# Shaping an antibody against a CoA-binding domain protein

An arginine on one of the target's helices reaches toward the antibody's heavy chain, where glutamates meet its positive charge. The target is a CoA-binding domain-containing protein from Actinomycetota, and the binder is an antibody Fv. All structures and effects described here are predictions from a structural model, plausible but untested by experiment.

Target sequence: MATTDEVVEQILNTYDTITVVGASANPSKAAHDVPAFMQERGWRIIPVNPHSDEIVGEKVHRTLADVPEQVGLVDVFRPSADTPEIARQAVAAGATALWLQLGIASDEARAIAEEAGLLYVEDRCLIIEQRRTGIVVTGR

Starting design: VH: EVQLVQSGAEVKKPGSSVKVSCKASGYTFTDYNIHWVRQAPGQGLEWIGEIATYNGRTKYNQKFKDRATLTVDKSTSTAYMELSSLRSEDTAVYYCAREFYNDYGFALDVWGQGTLVTVSS VL: DIQMTQSPSSVSASVGDRVTITCKASQSVLSWLAWYQQKPGKSPKLLIYKGNNLGSGVPSRFSDSGSGTDFTLTISSLQPEDFATYFCQQLFHAPWTFGGGTKVEIK

Predicted starting complex, target first:
């Protein structure tokens, strides 16, 4: 029913916190740059990564289940083949939106997320969509 | 061919306003943001602000926030910049520029030809 | 606001020379920097954006290096059409400020 652009706008307007699965400490990677860019514009970043201790100045959690607060928007920087399991983990964590970054898409991940009632976007970059829409984190 | 065509040069008195137009062609206007940048004679480039052509959201350089107004008309694929309370130091060439973006970043890839605004008594 | 300081303000060079231009940010902009070329009476033209991504139709003799606060534009072998003024712009934190420019002149 809702177009992809409508879901994108809803996500950017709804969430002030982004839980990033596959976040990277390497500044040459999109999995670092996208979180850093969004953080500079007021979004709070919760990095999830099996190895690093700190990414973009935030404590890194090993898994989604380890995040000690309500998970809303899950943003994914992992190969498409990994994303169905990540979708299951996002649902189990109580997430309400799942966003697969540019170049990452999965019909199975979509089915899992949408059947559980999550907002779903794939193959889109958060930076590109924030720049295109001009949507900012407002005082909430 | 992607083009931004701006309105012609203007001569204005201090205290008045100017509205510069920027007509886009050769691409889908609402897909790309428009920035406004000025260049005083013999000087560098100064960012004024931007407008998201998709929904009309604006961001301004704080220096211009009280005097600049950016708008778009989607039906004519045209962006506008209005600058009020003009002073002699506002004499400059005013450019519109399209923001493009991809998976690596964003920048200003297509620029209008510029509009000279001269403010003198 | 992030201040962008370019140096030198001008450089005299011959065709074939390697030319370097620096741009220093007052605080880190990570890799969010663009370079523009402007010839007299013309609009700026995008050369390089974020890291070392060339704009459309820009020859490979143009390159960028650096991150954080210190960036360098290099023209590996200066050509007659490269005599122009060059500007950096940071694109990390609004306002998207420009450097003061570097004029590359014929020696």
């Amino acid at each position: 029913m809702a177009t992809t652009d409508e879901v994108v706008e809803q996500i950017l307007n709804t969430y002030d916190t982004i839980t990033v699965v596959g976040a990277s400490a390497n500044p040459s990677k999109a999995a670092h740059d996208v979180p850093a860019f969004m953080q500079e514009r007021g979004w709070r970043i919760i990095p999830v990564n099996p190895h690093s201790d700190e990414i973009v100045g935030e404590k890194v959690h090993r898994t989604l289940a380890d995040v000690p607060e309500q998970v809303g928007l899950v943003d994914v920087f992992r190969p498409s083949a990994d994303t169905p399991e990540i979708a299951r983990q996002a649902v189990a964590a109580g997430a309400t939106a799942l966003w697969l970054q540019l170049g990452i898409a999965s019909d199975e991940a979509r089915a899992i997320a949408e059947e559980a009632g999550l907002l779903y976007v794939e193959d889109r970059c958060l930076i590109i969509e924030q720049r295109r829409t001009g949507i900012v984190v407002t005082g909430r | 061919e992607v083009q931004l065509v701006q309105s012609g040069a203007e001569v204005k008195k201090p205290g008045s306003s100017v509205k510069v137009s920027c007509k886009a062609s050769g691409y889908t206007f609402t897909d790309y943001n428009i920035h406004w940048v000025r260049q005083a004679p013999g000087q560098g480039l100064e960012w004024i602000g931007e407008i998201a052509t998709y929904n009309g959201r604006t961001k301004y350089n704080q220096k211009f926030k009280d005097r600049a107004t950016l708008t778009v008309d989607k039906s004519t694929s045209t962006a506008y910049m209005e600058l009020s309370s003009l002073r002699s130091e506002d004499t400059a060439v005013y450019y519109c520029a399209r923001e493009f973006y991809n998976d690596y970043g964003f920048a200003l890839d297509v620029w209008g030809q510029g509009t000279l605004v001269t403010v003198s008594s | 606001d992030i201040q962008m300081t370019q140096s030198p303000s001008s450089v005299s060079a011959s065709v074939g020379d390697r030319v370097t231009i620096t741009c220093k940010a007052s605080q880190s902009v990570l890799s969010w920097l663009a370079w523009y070329q402007q010839k007299p009476g013309k609009s700026p033209k995008l050369l390089i954006y974020k890291g070392n991504n060339l704009g459309s139709g820009v020859p490979s003799r143009f390159s960028d290096s650096g991150s954080g606060t210190d960036f360098t534009l290099t023209i590996s072998s200066l050509q007659p059409e490269d005599f122009a003024t060059y500007f950096c712009q940071q694109l990390f934190h609004a306002p998207w400020t420009f450097g003061g420019g570097t004029k590359v002149e014929i020696k």

That arginine is Arg131. Numbering runs sequentially along each chain and follows no antibody convention. Binder residues are marked heavy or light, and all others belong to the target. Each step starts from the incumbent, the best design so far.

## 1. Light Phe92

Light phenylalanine 92 to proline alters a CDR-L3 residue that rests against Glu40 and hydrogen-bonds to Arg41 through its own backbone. The variant is predicted to behave as a poorer binder. The backbone bond survives, but the Glu40 packing goes, which probably explains the setback. Heavy Lys59 also nears the like-charged Arg41.

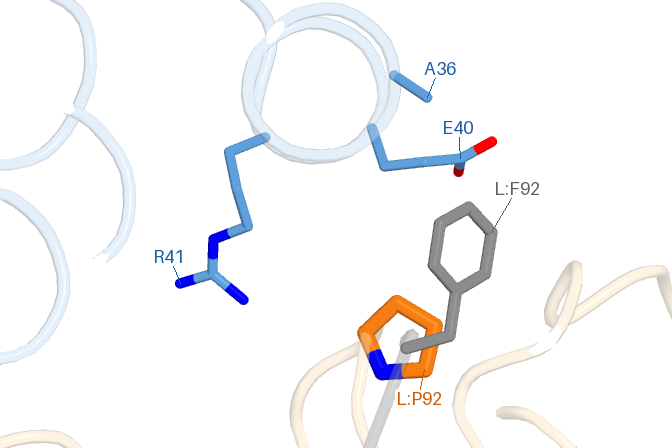
Light phenylalanine 92 (gray) to proline (orange), with target Ala36, Glu40 and Arg41 in blue. Here and below, any dashes link polar atoms that lie close in one sampled model; the text follows the consensus of the predictions, so the two can differ.

## 2. Heavy Phe106

Heavy phenylalanine 106 to isoleucine replaces a CDR-H3 ring lying against Phe37 and Arg131. The substitution is expected to leave the antibody about as able to bind. Isoleucine reaches the same partners, suggesting that an aliphatic side chain can serve here, although heavy Glu99 stops packing against Arg131.

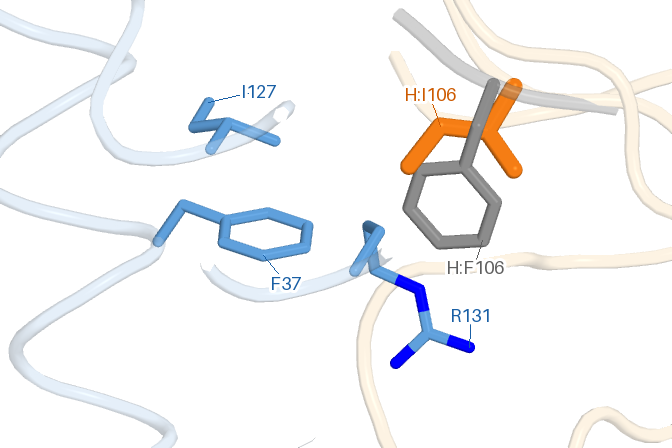
Heavy phenylalanine 106 to isoleucine, with target Phe37, Ile127 and Arg131.

## 3. Heavy Arg57

Heavy arginine 57 to tyrosine changes a CDR-H2 residue touching the target loop at Gly134 and Ile135. The modelled grip is neither appreciably tighter nor looser. Tyrosine meets Gly134 and Val136, heavy Tyr54 gains Arg132, and heavy Glu99 loses its Arg131 packing. These exchanges may simply cancel.

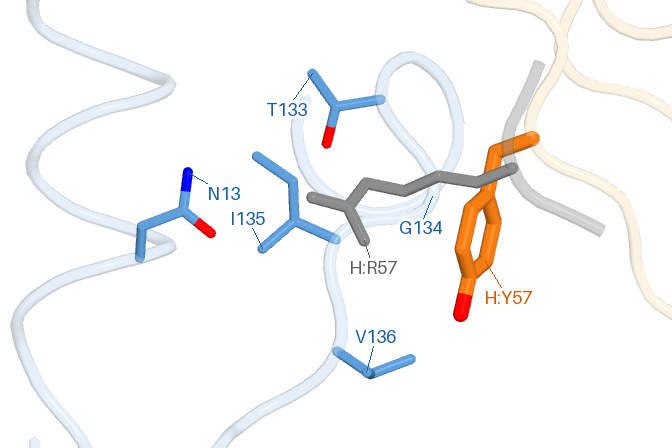
Heavy arginine 57 to tyrosine, with target Asn13 and Thr133 through Val136.

## 4. Light Ala94

Light alanine 94 to threonine enlarges a CDR-L3 residue with no lasting target contact. Put simply, the antibody is predicted to stick more tightly, and this variant becomes the incumbent. Threonine makes no lasting contact either, so the contacts leave the gain unexplained.

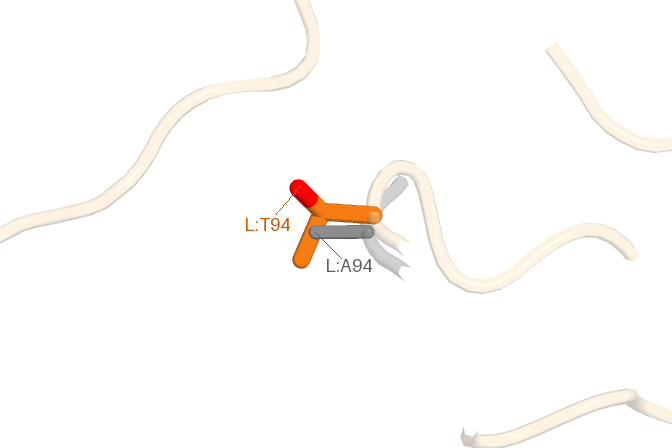
Light alanine 94 to threonine, with no target residue near enough to draw.

## 5. Heavy Asp103

Heavy aspartate 103 to phenylalanine removes a CDR-H3 charge that sits against Leu102. The variant roughly keeps its predicted affinity. The ring touches the same leucine and finds no further partner, which may be why extra hydrophobic surface earns little.

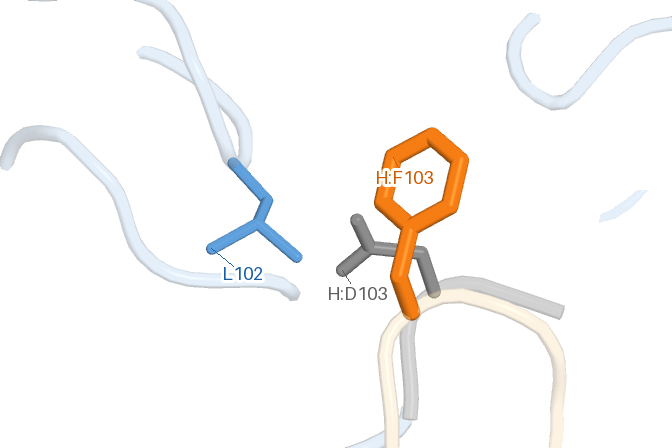
Heavy aspartate 103 to phenylalanine, with target Leu102.

## 6. Light Phe92

Light phenylalanine 92 to asparagine puts a small amide where the ring meets Glu40. The variant is predicted to behave as a severely compromised binder. Its backbone still bonds to Arg41, but Glu40 loses both the packing and its hydrogen bond with light His93. As with proline, the missing ring is the likely cause.

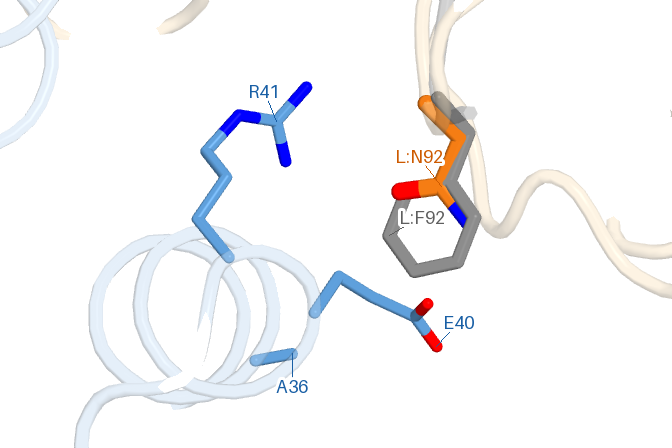
Light phenylalanine 92 to asparagine, with target Ala36, Glu40 and Arg41.

## 7. Heavy Phe106

Heavy phenylalanine 106 to tyrosine adds a hydroxyl to the ring beside Phe37 and Arg131. This is expected to leave the antibody less able to bind. Yet tyrosine keeps those partners, touches Ile127 and hydrogen-bonds to Arg41. Since nonpolar isoleucine is tolerated, stripping water from the hydroxyl may cost more than its bond repays.

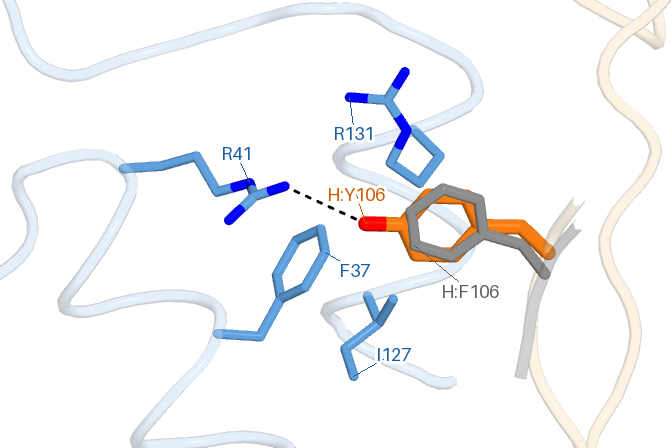
Heavy phenylalanine 106 to tyrosine, with target Phe37, Arg41, Ile127 and Arg131.

## 8. Heavy Glu50

Heavy glutamate 50 to aspartate shortens a CDR-H2 side chain that forms a salt bridge with Arg131. The computed grip is much as before. Aspartate still makes the bridge, so charge seems to matter more than exact length.

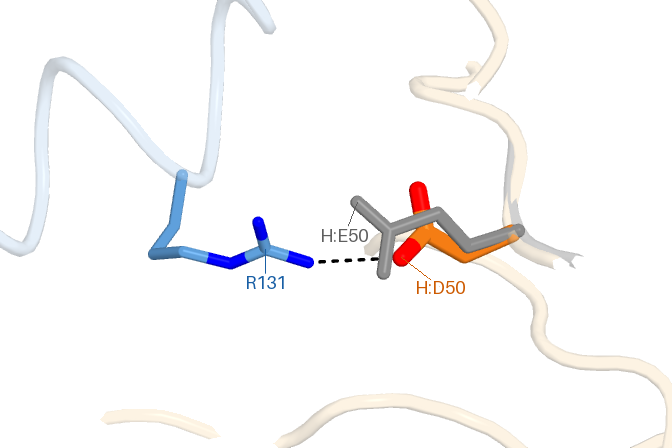
Heavy glutamate 50 to aspartate, with target Arg131.

## 9. Light Trp96

Light tryptophan 96 to isoleucine shrinks a CDR-L3 residue that only grazes Arg41 and Arg131 in the incumbent. The antibody is predicted to stick more tightly, and the substitution is carried forward. Isoleucine has no persistent target contact, but the backbone of light Leu91 now hydrogen-bonds to Arg41. Removing the bulky indole may let that arginine settle against the loop.

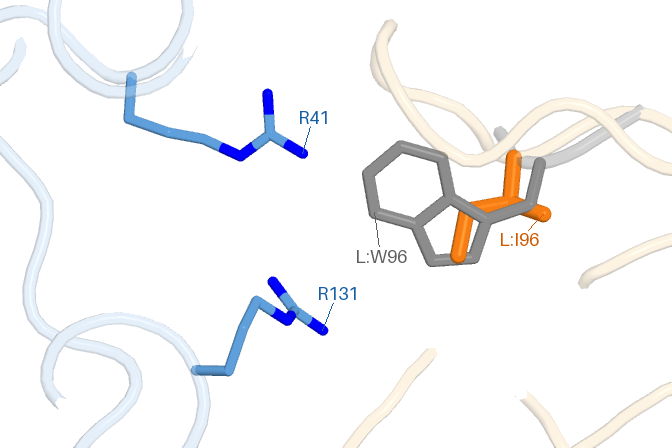
Light tryptophan 96 to isoleucine, with target Arg41 and Arg131.

## 10. Light His93

Light histidine 93 to arginine replaces a residue that touches and hydrogen-bonds to Glu40. Predicted affinity stays about level. Arginine keeps the packing and forms a salt bridge with Glu40, while light Leu30 reaches His32. The bond from light Leu91 to Arg41 disappears, perhaps offsetting those gains.

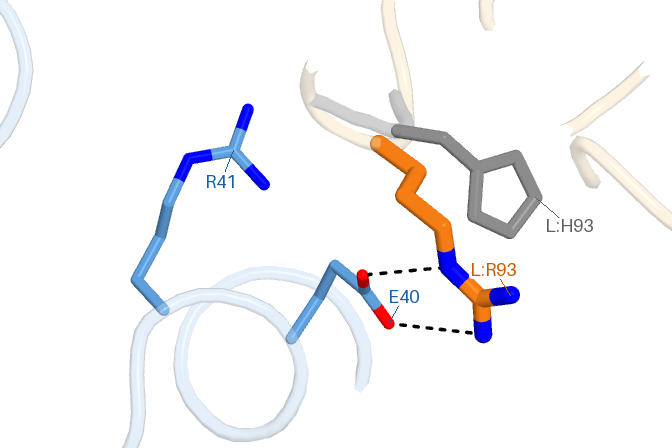
Light histidine 93 to arginine, with target Glu40 and Arg41.

## 11. Heavy Asp103

Heavy aspartate 103 to leucine puts an aliphatic group where the acid meets Leu102. The variant is modelled as roughly equivalent to the incumbent. Leucine preserves that contact, as phenylalanine does, so this position appears fairly indifferent to side-chain chemistry.

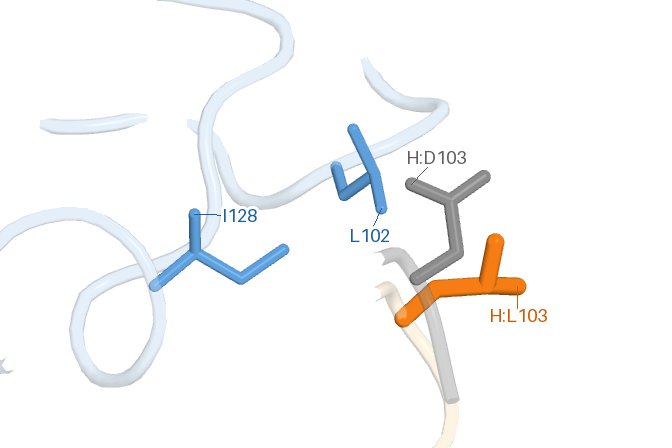
Heavy aspartate 103 to leucine, with target Leu102 and Ile128.

## 12. Heavy Asn33 and Glu50

Heavy asparagine 33 to tryptophan, in CDR-H1, accompanies heavy glutamate 50 to tyrosine. The asparagine hydrogen-bonds to the Arg131 backbone, while the glutamate pairs with its charge. Together the substitutions are expected to leave the antibody far less able to bind. Tryptophan retains the backbone bond and lies against Gln130, Arg131 and Gly134, but tyrosine finds no stable partner. The lost salt bridge is a plausible cause, though added bulk could share the blame.

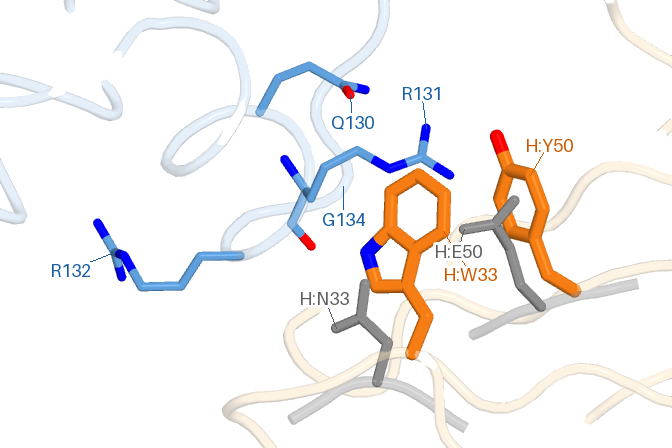
Heavy asparagine 33 to tryptophan and heavy glutamate 50 to tyrosine, with target Gln130, Arg131, Arg132 and Gly134.

## 13. Heavy Glu99

Heavy glutamate 99 to arginine reverses the charge of a CDR-H3 residue salt-bridged to Arg131. The predicted grip is far looser. The variant cannot be placed reliably on the target, so its contacts are unknown. Repulsion between the arginines is a reasonable inference.

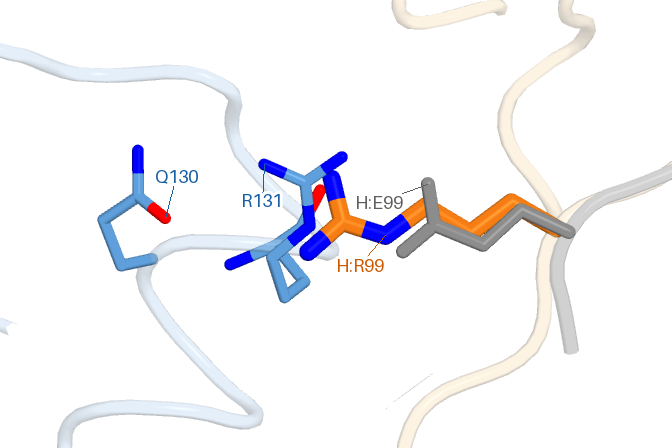
Heavy glutamate 99 to arginine, overlaid on the incumbent's pose, with target Gln130 and Arg131.

## 14. Heavy Asn55

Heavy asparagine 55 to aspartate changes a CDR-H2 amide that hydrogen-bonds to the Thr133 backbone. Put simply, the antibody is predicted to stick much less tightly. Aspartate holds no steady contact. The amide probably donates a hydrogen bond to a backbone carbonyl, which a carboxylate of similar shape cannot do.

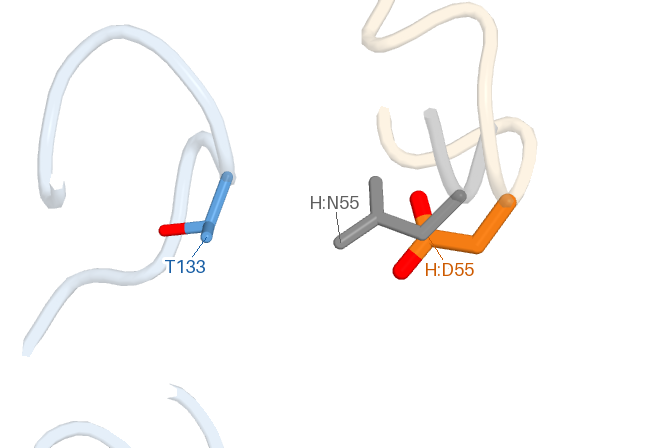
Heavy asparagine 55 to aspartate, with target Thr133.

## 15. Heavy Arg57 and Gly105

Heavy arginine 57 to asparagine accompanies heavy glycine 105 to threonine. In the incumbent, the arginine hydrogen-bonds to Asn13 and touches Gly134 and Ile135, while the CDR-H3 glycine has no regular partner. The variant gains predicted affinity and becomes the incumbent.

Asparagine bonds to the Thr133 backbone and stays against Gly134, while threonine merely brushes Ile128. Heavy Ala52, heavy Tyr54 and heavy Tyr104 gain packing against Thr133, Asp5 and Ala30, respectively. Meanwhile, heavy Asp103 leaves Leu102 and light Trp32 releases Asp33. The new backbone bond may help, but neither substitution is tested alone.

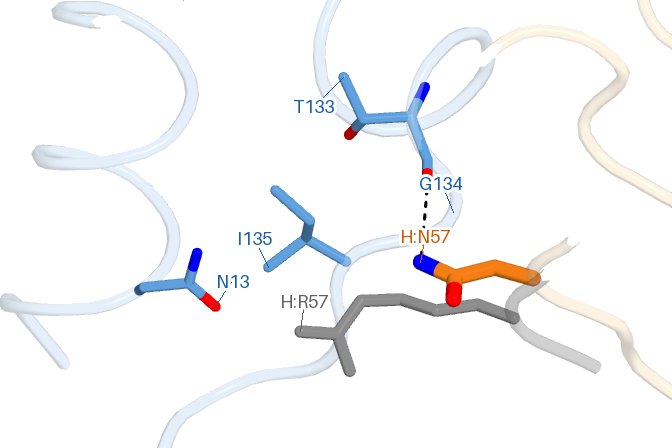
Heavy arginine 57 to asparagine, with target Asn13, Thr133, Gly134 and Ile135.

## 16. Heavy Tyr104 and light Lys50

Heavy tyrosine 104 to asparagine accompanies light lysine 50 to alanine. The tyrosine covers Ala30, Asp33 and Val34 and hydrogen-bonds to Asp33, against which the CDR-L2 lysine packs and forms a salt bridge. The variant is predicted to behave as a much weaker binder.

Asparagine scarcely reaches Ala30, and alanine has no lasting contact. Light Leu30 gains His32, but heavy Ala52 loses Thr133 and heavy Tyr54 loses Asp5. Depriving Asp33 of its partners probably hurts, though each substitution's share is unknown.

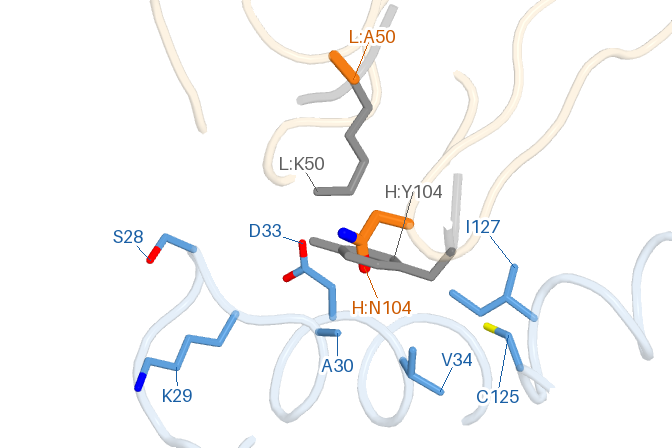
Heavy tyrosine 104 to asparagine and light lysine 50 to alanine, with target residues including Ala30, Asp33 and Val34.

## 17. Heavy Thr105

Heavy threonine 105 to alanine trims the side chain that brushes Ile128. This is expected to leave the antibody about as able to bind, so threonine stays. Alanine also skims Ile128, and light Ser31 gains a hydrogen bond to Asp33. Threonine's hydroxyl and branching therefore seem dispensable.

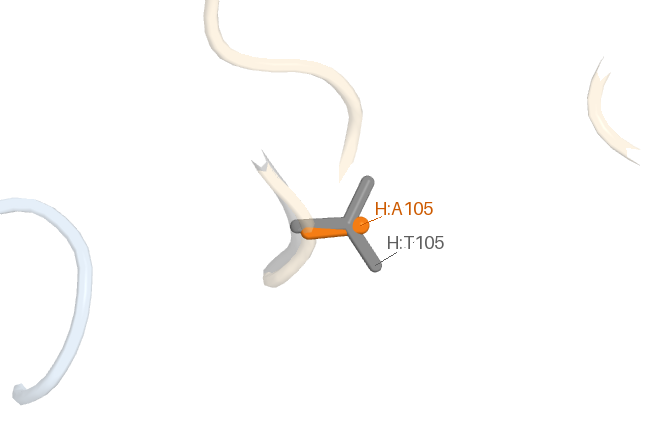
Heavy threonine 105 to alanine, with no target residue drawn.

## What the target asks of a binder

The best design is the incumbent from step 15. It combines light alanine 94 to threonine, light tryptophan 96 to isoleucine, heavy arginine 57 to asparagine and heavy glycine 105 to threonine. It is predicted to bind far better than the starting design, and its interface is modelled with confidence.

Final design: VH: EVQLVQSGAEVKKPGSSVKVSCKASGYTFTDYNIHWVRQAPGQGLEWIGEIATYNGNTKYNQKFKDRATLTVDKSTSTAYMELSSLRSEDTAVYYCAREFYNDYTFALDVWGQGTLVTVSS VL: DIQMTQSPSSVSASVGDRVTITCKASQSVLSWLAWYQQKPGKSPKLLIYKGNNLGSGVPSRFSDSGSGTDFTLTISSLQPEDFATYFCQQLFHTPITFGGGTKVEIK

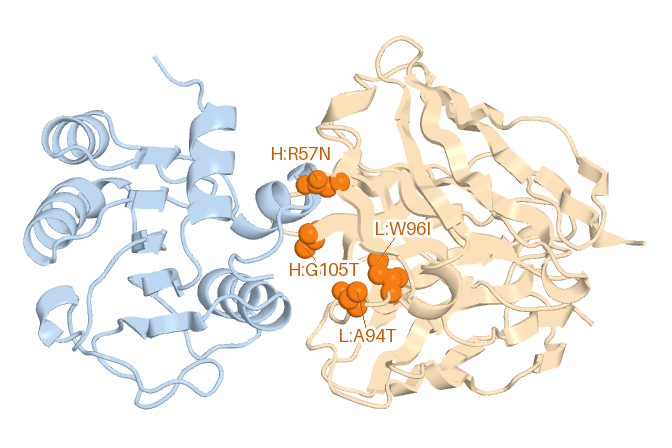
The final complex, with the target pale blue, the binder pale orange and the substituted side chains as orange spheres.

The predictions favor acids at heavy 50 and 99 around Arg131, whose backbone bonds to heavy Asn33. They favor neutral amides at heavy 55 and probably heavy 57 for the Thr133 backbone. They also favor phenylalanine at light 92 against Ala36, Phe37 and Glu40, a nonpolar side chain at heavy 106, and retention of the heavy Tyr104 and light Lys50 pair at Asp33. Heavy Tyr54, heavy Tyr101 and light Trp32 add aromatic packing whose importance is untested.

Away from steady contact, threonine is preferred to alanine at light 94, and isoleucine to tryptophan at light 96. Heavy 103 accepts varied chemistry, and light 93 takes histidine or arginine. The predictions argue against a positive charge at heavy 99, an acid at heavy 55, tyrosine at heavy 106, paired bulky aromatics at heavy 33 and 50, and small replacements for the ring at light 92.